# Substitutions in a minibinder against a BACON domain-containing protein

Target, a BACON domain-containing protein: MAEISITTKLEELKVLFNQMKEVYYVSKVNSDLATLAAFDMELPVLSDGVTFDTGAADVSKIKLTTGATWTSVANAGDSDIQFQVPSVAGKINDLLLNKKAETVTMTTTIDGETYEGEGYNIEPKKVTGGLFMRSEDRQTALFLPNIEGYSNLVSEQDKPGYFNVSVSPLNDAKGASIYILRKKASD

Starting minibinder: SKEEREKELIKEMGITEKEFEEKIKRYKEQMEDANPDDPSIKQLKKWYKKNKDEFTPSIKIIILIIESL

Folding the sequences together gives this model.
């Protein structure tokens, strides 16, 4: 099997991800799409859609260095699927936002002035599970049965608050990380 | 004109009215705590008014729900 064939498939994936407009989430890793009764959530994706970054140049260095943790050097050679979800209340926030209440207090006196306050945890939220995506015309779909990554809240000028979600497609129990699905012609 | 917008969105998505109603129900359940006075909700509405043609069908459904709050 030629390297040209593998490269062509990666470029095809970049185009396919950019066409994805519907995104569904399932919390159970390694779900079998053929037997899945329901998705846990649908994630509304902002206007740029979904992007796929292969991180081509440093893939082997990243494998050696990190054992596949994206928090160290993941962006330099790891494949990332990225999309933005508006920060609306409810279950979307439960999935994408750290909600642990960590109330850590501090009181100190400096030069006779007393200060007191609270500590906060600003870590990104870890995201695991699976994703199912469909193109706008619903002729093409992508299924990622085993994802791992992070979500962080972003505030930008002239945009709503949104979650930036960045996940890596990991192999499922059958050894696949991305399934490319095409609608069968019925007529 | 809410009905007209729903009909246009159903046509754009290529789905049935039943599928659209199920999608609305799903998003309402996911947004059960939504508050129209929330700054992020207000900002999403404002951004949508400026950039209507740049949004996915899913965001358009979210906007319909938010406008009903």
């Amino acid at each position: 099997m030629a390297e040209i064939s593998i490269t062509t498939k990666l470029e095809e994936l970049k185009v396919l991800f950019n066409q994805m407009k519907e995104v569904y989430y399932v919390s159970k890793v390694n779900s079998d799409l053929a037997t899945l009764a329901a998705f846990d959530m649908e994630l509304p994706v902002l206007s740029d859609g979904v992007t796929f970054d292969t991180g081509a140049a440093d893939v082997s260095k990243i494998k050696l260095t990190t054992g596949a943790t994206w928090t160290s050097v993941a962006n330099a050679g790891d494949s990332d699927i990225q999309f933005q979800v508006p920060s609306v209340a409810g279950k979307i926030n439960d999935l994408l936002l750290n909600k642990k209440a960590e109330t850590v207090t501090m009181t100190t006196t400096i030069d006779g002035e007393t200060y007191e306050g609270e500590g906060y945890n600003i870590e990104p939220k870890k995201v695991t599970g699976g994703l199912f995506m469909r193109s706008e015309d619903r002729q093409t779909a992508l299924f990622l049965p085993n994802i791992e990554g992070y979500s962080n809240l972003v505030s930008e000028q002239d945009k709503p608050g949104y979650f930036n979600v960045s996940v890596s497609p990991l192999n499922d129990a059958k050894g696949a990380s991305i399934y490319i699905l095409r609608k069968k012609a019925s007529d | 004109s809410k009905e007209e917008r729903e009909k246009e969105l159903i046509k754009e998505m290529g789905i049935t009215e039943k599928e659209f109603e199920e999608k609305i129900k799903r998003y309402k359940e996911q947004m059960e705590d939504a508050n129209p006075d929330d700054p992020s909700i207000k900002q999403l509405k404002k951004w949508y008014k400026k950039n209507k043609d740049e949004f996915t069908p899913s965001i358009k459904i979210i906007i319909l729900i938010i406008e009903s709050l």

All structures and outcomes here are computed predictions, and none was measured experimentally.

## Candidate 1

What does Y27F + Q30M + I59L do to the starting design?

Prediction: Computed binding goes down, and the start remains the working design. In binder helix 2, Y27 hydrogen-bonds to target E42 and Q30 to its backbone, while I59 in helix 4 rests against target P44, V45, L46 and P86. Phenylalanine and methionine lack the donors for those bonds, which may matter, but the candidate cannot be reliably placed on the target.

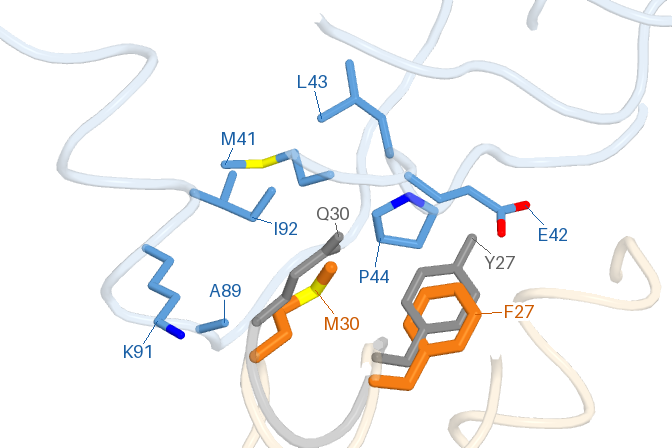
Q30M and Y27F near target M41, E42 and P44, with old side chains gray, new ones orange and target residues blue. Throughout, dashed lines are the polar contacts of just the one model drawn; the text follows the consensus of the predictions, so the two can differ.

## Candidate 2

How does I15Y + S40Q + S58Y fare?

Prediction: It is predicted to bind far worse and is dropped. Binder I15 and S40 only graze the target, whereas S58 in helix 4 hydrogen-bonds to target E42 and lies against P44. A tyrosine ring may not fit where serine sits, though no dependable structure emerges to show this.

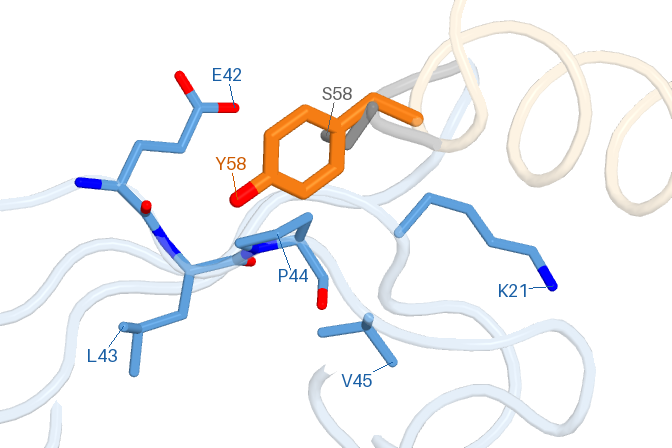
S58Y, overlaid on the earlier pose, beside target K21, E42 and P44.

## Candidate 3

What follows from E12F + R26M + Q43M?

Prediction: Computed binding falls, so the working design stands. Binder E12 lies near the like-charged target E136, R26 leans on target E42, and Q43 on target P160. Making all three hydrophobic removes a possible repulsion but also strips polar groups from the surface. The binding mode is uncertain, leaving the cause open.

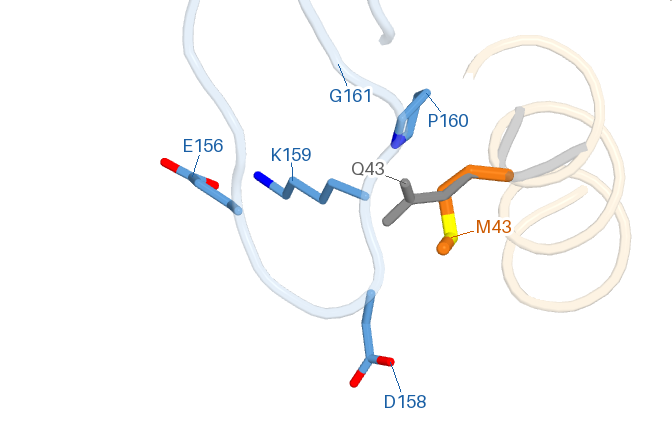
Q43M beside target D158, K159 and P160.

## Candidate 4

What is the effect of M13R + R26P + T56S?

Prediction: Computed binding drops sharply, and nothing is kept. Binder M13 has no lasting target contact. Proline at 26 probably disturbs helix 2, besides removing the arginine that rests on target E42. Serine could preserve the hydrogen bond from binder loop residue T56 to the backbone of target V45, but offers less packing surface. The model settles on no clear arrangement.

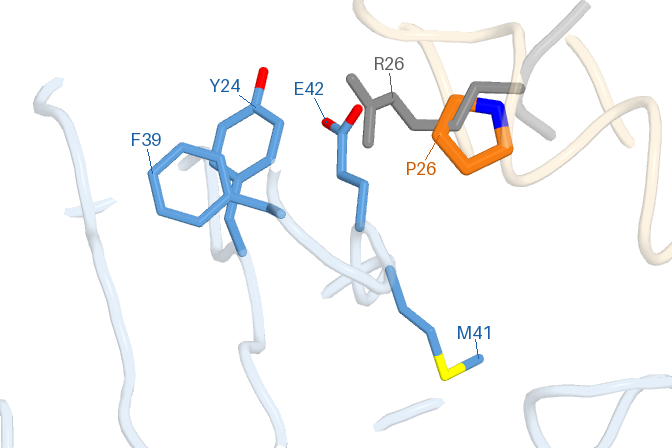
R26P, overlaid on the earlier pose, near target F39, M41 and E42.

## Candidate 5

How does Y27F + S40N + I59L compare with the working design?

Prediction: It is predicted to bind far better and becomes the working design. In binder helix 3, S40 hardly reached the target, but the longer N40 hydrogen-bonds to the backbones of target S87 and G161. Binder F27 gives up its hydrogen bond while staying against target E42 and P44, and L59 keeps isoleucine's partners. Elsewhere, binder L44 gains contact with target P86, and binder D53 and E54 form backbone hydrogen bonds with target S47.

Candidate 1 also carries Y27F + I59L, so the difference lies in adding N40, retaining Q30, or both.

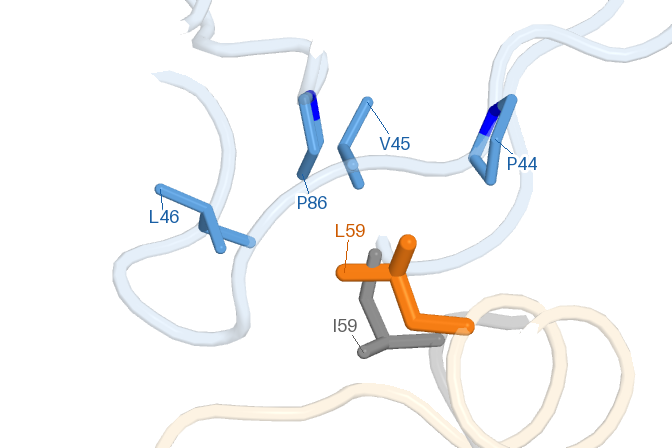
I59L among target P44, V45, L46 and P86.

## Candidate 6

What happens with E12K + Q30M + W47Y?

Prediction: Computed binding is about level, and the working design is unchanged. Binder K12 removes the like-charge pairing with target E136. M30 trades glutamine's contacts with target M41, E42 and K91 for nonpolar packing against A89 and I92. In binder helix 3, Y47 keeps target K159 and P160 but loses L46. Gains and losses may cancel.

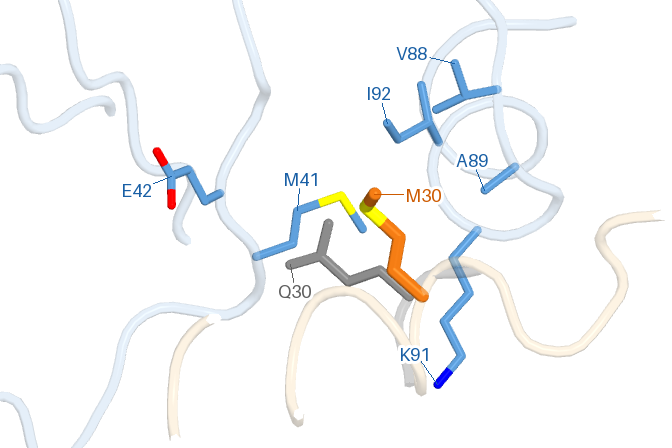
Q30M near target M41, E42, A89 and I92.

## Candidate 7

Where does K23E + E54I + L59F lead?

Prediction: Computed binding goes down steeply, and the candidate is set aside. K23 in binder helix 2 forms a salt bridge with target E42 and a hydrogen bond with Y24, so glutamate would put acid beside acid. Binder E54 bonds to target S47 through backbone, and L59 fills a nonpolar patch. Charge reversal is a plausible cause, but the new contacts cannot be trusted.

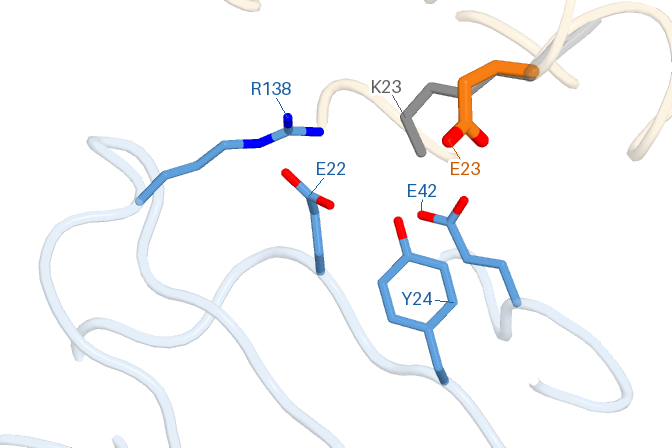
K23E, overlaid on the earlier pose, near target E22, Y24, E42 and R138.

## Candidate 8

What does L44V + S58Q + L59F change?

Prediction: The candidate is predicted to bind far worse and is discarded. The shorter V44 in binder helix 3 keeps target P160 but loses P86. Binder Q58 lacks serine's hydrogen bond to target E42, and F59 retains target L46 and P86 while losing P44 and V45. Backbone bonds involving target S47 and K159 also disappear, suggesting that the altered side-chain sizes shift how the binder sits.

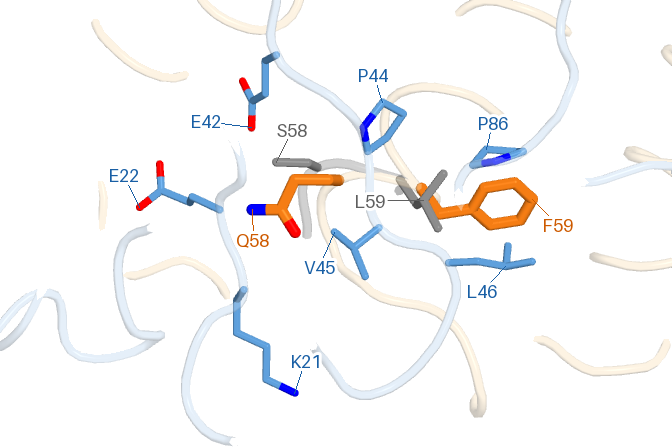
L59F and S58Q near target E42, P44, L46 and P86.

## Candidate 9

How does the design respond to E12K + W47Y + I62V?

Prediction: Computed binding goes up, and all three substitutions enter the working design. K12 in binder helix 1 only brushes target E136, but replaces a like charge with an opposite one. Binder Y47 lies against target K159 and P160 without tryptophan's reach to L46. V62 in helix 4 still meets target P44, while binder L59 loses target V45.

Charge relief may help, yet candidate 6 shares E12K + W47Y without a gain. That points to adding V62 or retaining Q30, and the contacts do not settle which.

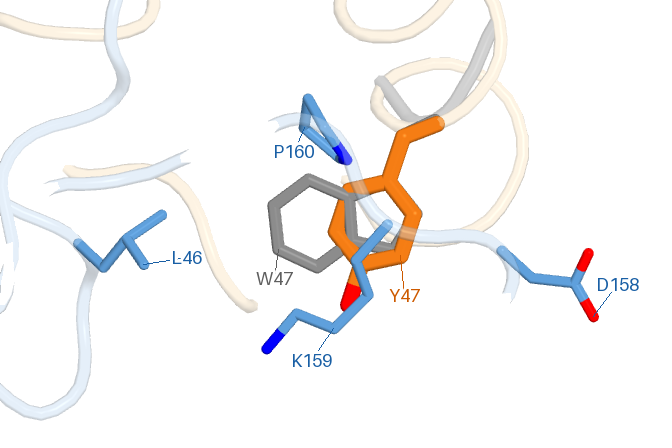
W47Y beside target L46, K159 and P160.

## Candidate 10

What comes of I15E + K23N + S58I?

Prediction: Computed binding falls a long way, so the working design stays. Neutral asparagine cannot reproduce the salt bridge from binder K23 to target E42, and isoleucine lacks the hydroxyl that S58 offers the same residue. Binder E15 might attract target R138, but the complex is too uncertain to tell. Losing these bonds to E42 is a likely cost.

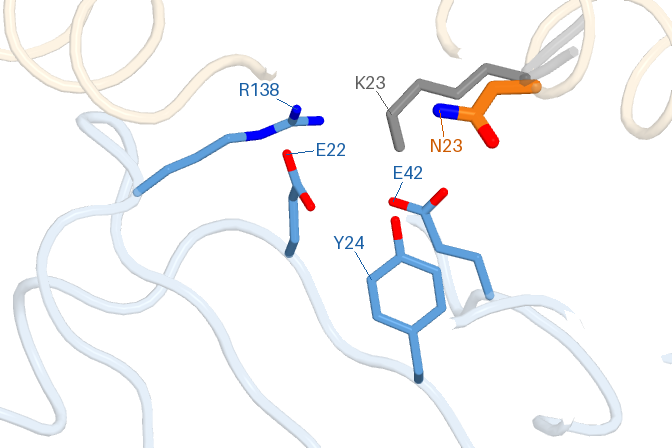
K23N, overlaid on the earlier pose, near target Y24 and E42.

## Candidate 11

What results from N40S + Q43K + L59F?

Prediction: It is predicted to bind much worse and is not adopted. Binder S40 loses asparagine's bonds to the backbones of target S87 and G161, and binder L44 slips off target P86. Binder K43 keeps glutamine's contacts and adds target D158, while F59 keeps leucine's partners. The loss at position 40 is the most visible explanation, although phenylalanine's bulk may contribute.

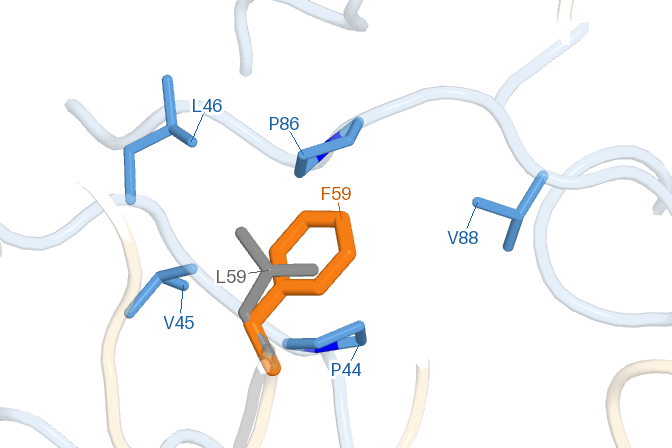
L59F among target P44, L46 and P86.

## Candidate 12

How does F27Y + F55S + T56V perform?

Prediction: Computed binding drops heavily, and none of these carries forward. Binder T56 nestles against target K21, V45 and S47 and hydrogen-bonds to the V45 backbone. Valine has a similar shape but no hydroxyl. Binder F55 scarcely meets the target but might support its own loop, and Y27 restores a hydroxyl near target E42. Without a credible bound structure, these effects remain conjecture.

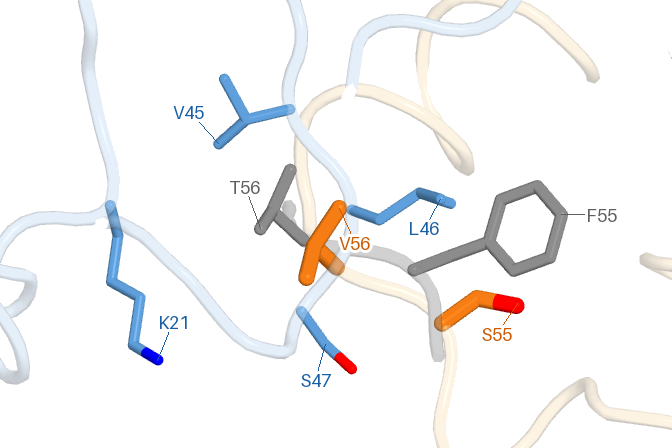
T56V and F55S, overlaid on the earlier pose, near target K21, V45 and S47.

## Candidate 13

What should be expected of E19W + M31I + D53Y?

Prediction: This candidate is predicted to bind far worse and is left behind. Tryptophan cannot form the salt bridge between binder E19 and target R138. Further along helix 2, branched isoleucine may fit target V88 less well than flexible M31, and tyrosine may reshape the loop where D53 bonds to target S47. The candidate's placement is unresolved.

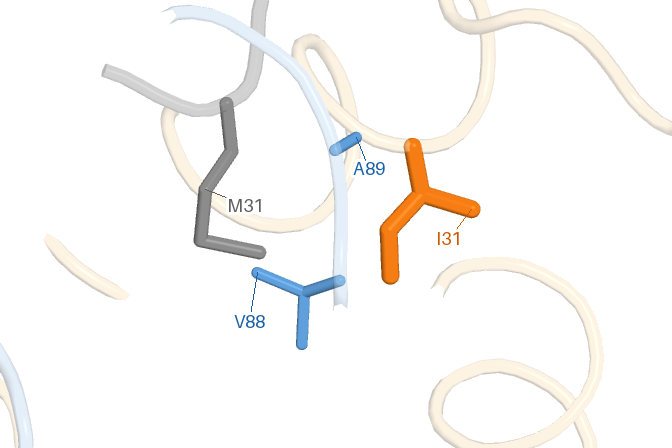
M31I, overlaid on the earlier pose, beside target V88 and A89.

## Candidate 14

What does E29K + I41V + E54D do?

Prediction: Computed binding goes down markedly, leaving the working design in place. Binder K29 would bring positive charge near target K91, which E29 only skims. V41 shortens a helix 3 side chain that contacts target V88, and D54 may alter the loop backbone paired with target S47. No reliable complex forms in the model, and the old contacts do not readily explain so large a loss.

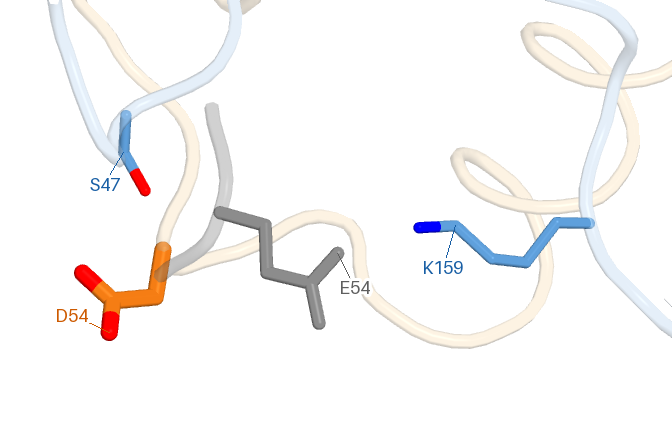
E54D, overlaid on the earlier pose, near target S47 and K159.

## Candidate 15

How does I24L + F27Y + S58N turn out?

Prediction: It is predicted to bind much worse and is passed over. Neither residue at binder position 24 holds a steady target contact. Binder Y27 regains a hydrogen bond to target E42, but N58 loses serine's bond there. Contacts from binder L44 to target P86 and from D53 to target S47 also vanish. The tyrosine's bond apparently cannot offset the accompanying changes.

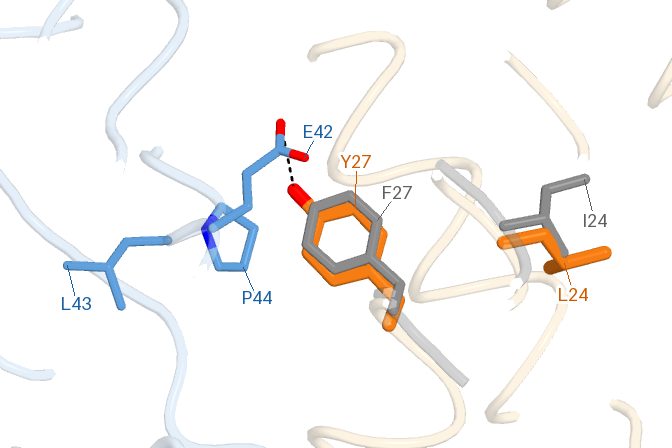
F27Y and I24L with target E42, L43 and P44.

## Candidate 16

What is the outcome of E19I + D53L + T56I?

Prediction: Computed binding falls sharply, and the working design is retained. Nonpolar side chains replace binder E19, which pairs with target R138, and the loop residues D53 and T56, which bond to target S47 and V45. The new geometry is uncertain, but hydrocarbon can supply neither the salt bridge nor threonine's hydroxyl, which may account for the decline.

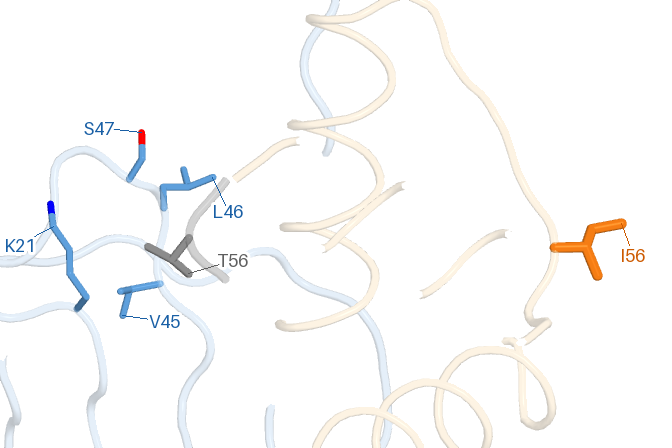
T56I, overlaid on the earlier pose, near target K21, V45 and S47.

## Candidate 17

What happens with K23L + R26K + Q30Y?

Prediction: The candidate is predicted to bind far worse and is not kept. All three positions lie in binder helix 2. Leucine removes the amine that engages target Y24 and E42. Lysine may not match arginine's bonds to the backbones of target L36 and F39, and tyrosine may be too bulky for glutamine's place by target M41 and E42. With no trustworthy placement, disruption of this polar network is an inference.

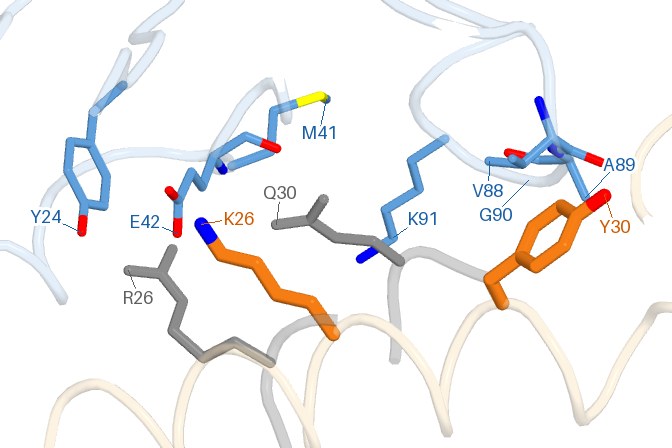
Q30Y and R26K, overlaid on the earlier pose, near target M41, E42 and K91.

## The design and its interface

The best design overall is candidate 9, which carries E12K + Y27F + S40N + W47Y + I59L + I62V. It is predicted to bind far better than the start, with a confidently modelled interface.

Final sequence: SKEEREKELIKKMGITEKEFEEKIKRFKEQMEDANPDDPNIKQLKKYYKKNKDEFTPSLKIVILIIESL

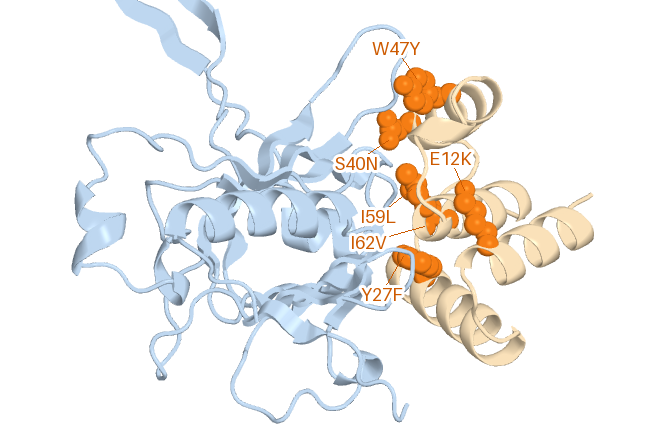
The whole final complex, with the target pale blue, the binder pale orange and side chains that differ from the start as orange spheres.

The predictions favor polar partners around target E42: a lysine at binder position 23, a small serine at 58, and glutamine at 30 for the backbone. Nearby, they favor keeping acidic binder E19 opposite target R138, and binder R26 against the backbone of target L36 and F39. Other stretches of target backbone suit an amide at binder 40, bridging target S87 and G161, and threonine at 56, whose loop follows target V45 and S47.

On the target's nonpolar surface, the favored binder residues are F27, L59 and V62 around target P44, M31 and I41 on target V88, and L44 and Y47 on target P160.

The predictions disfavor combinations that enlarge binder S58, put phenylalanine at 59 or proline in helix 2, restore Y27 or S40, or replace E19, K23, D53, E54 or T56. Because substitutions always come in groups, these preferences are inferred patterns, with no single position tested alone.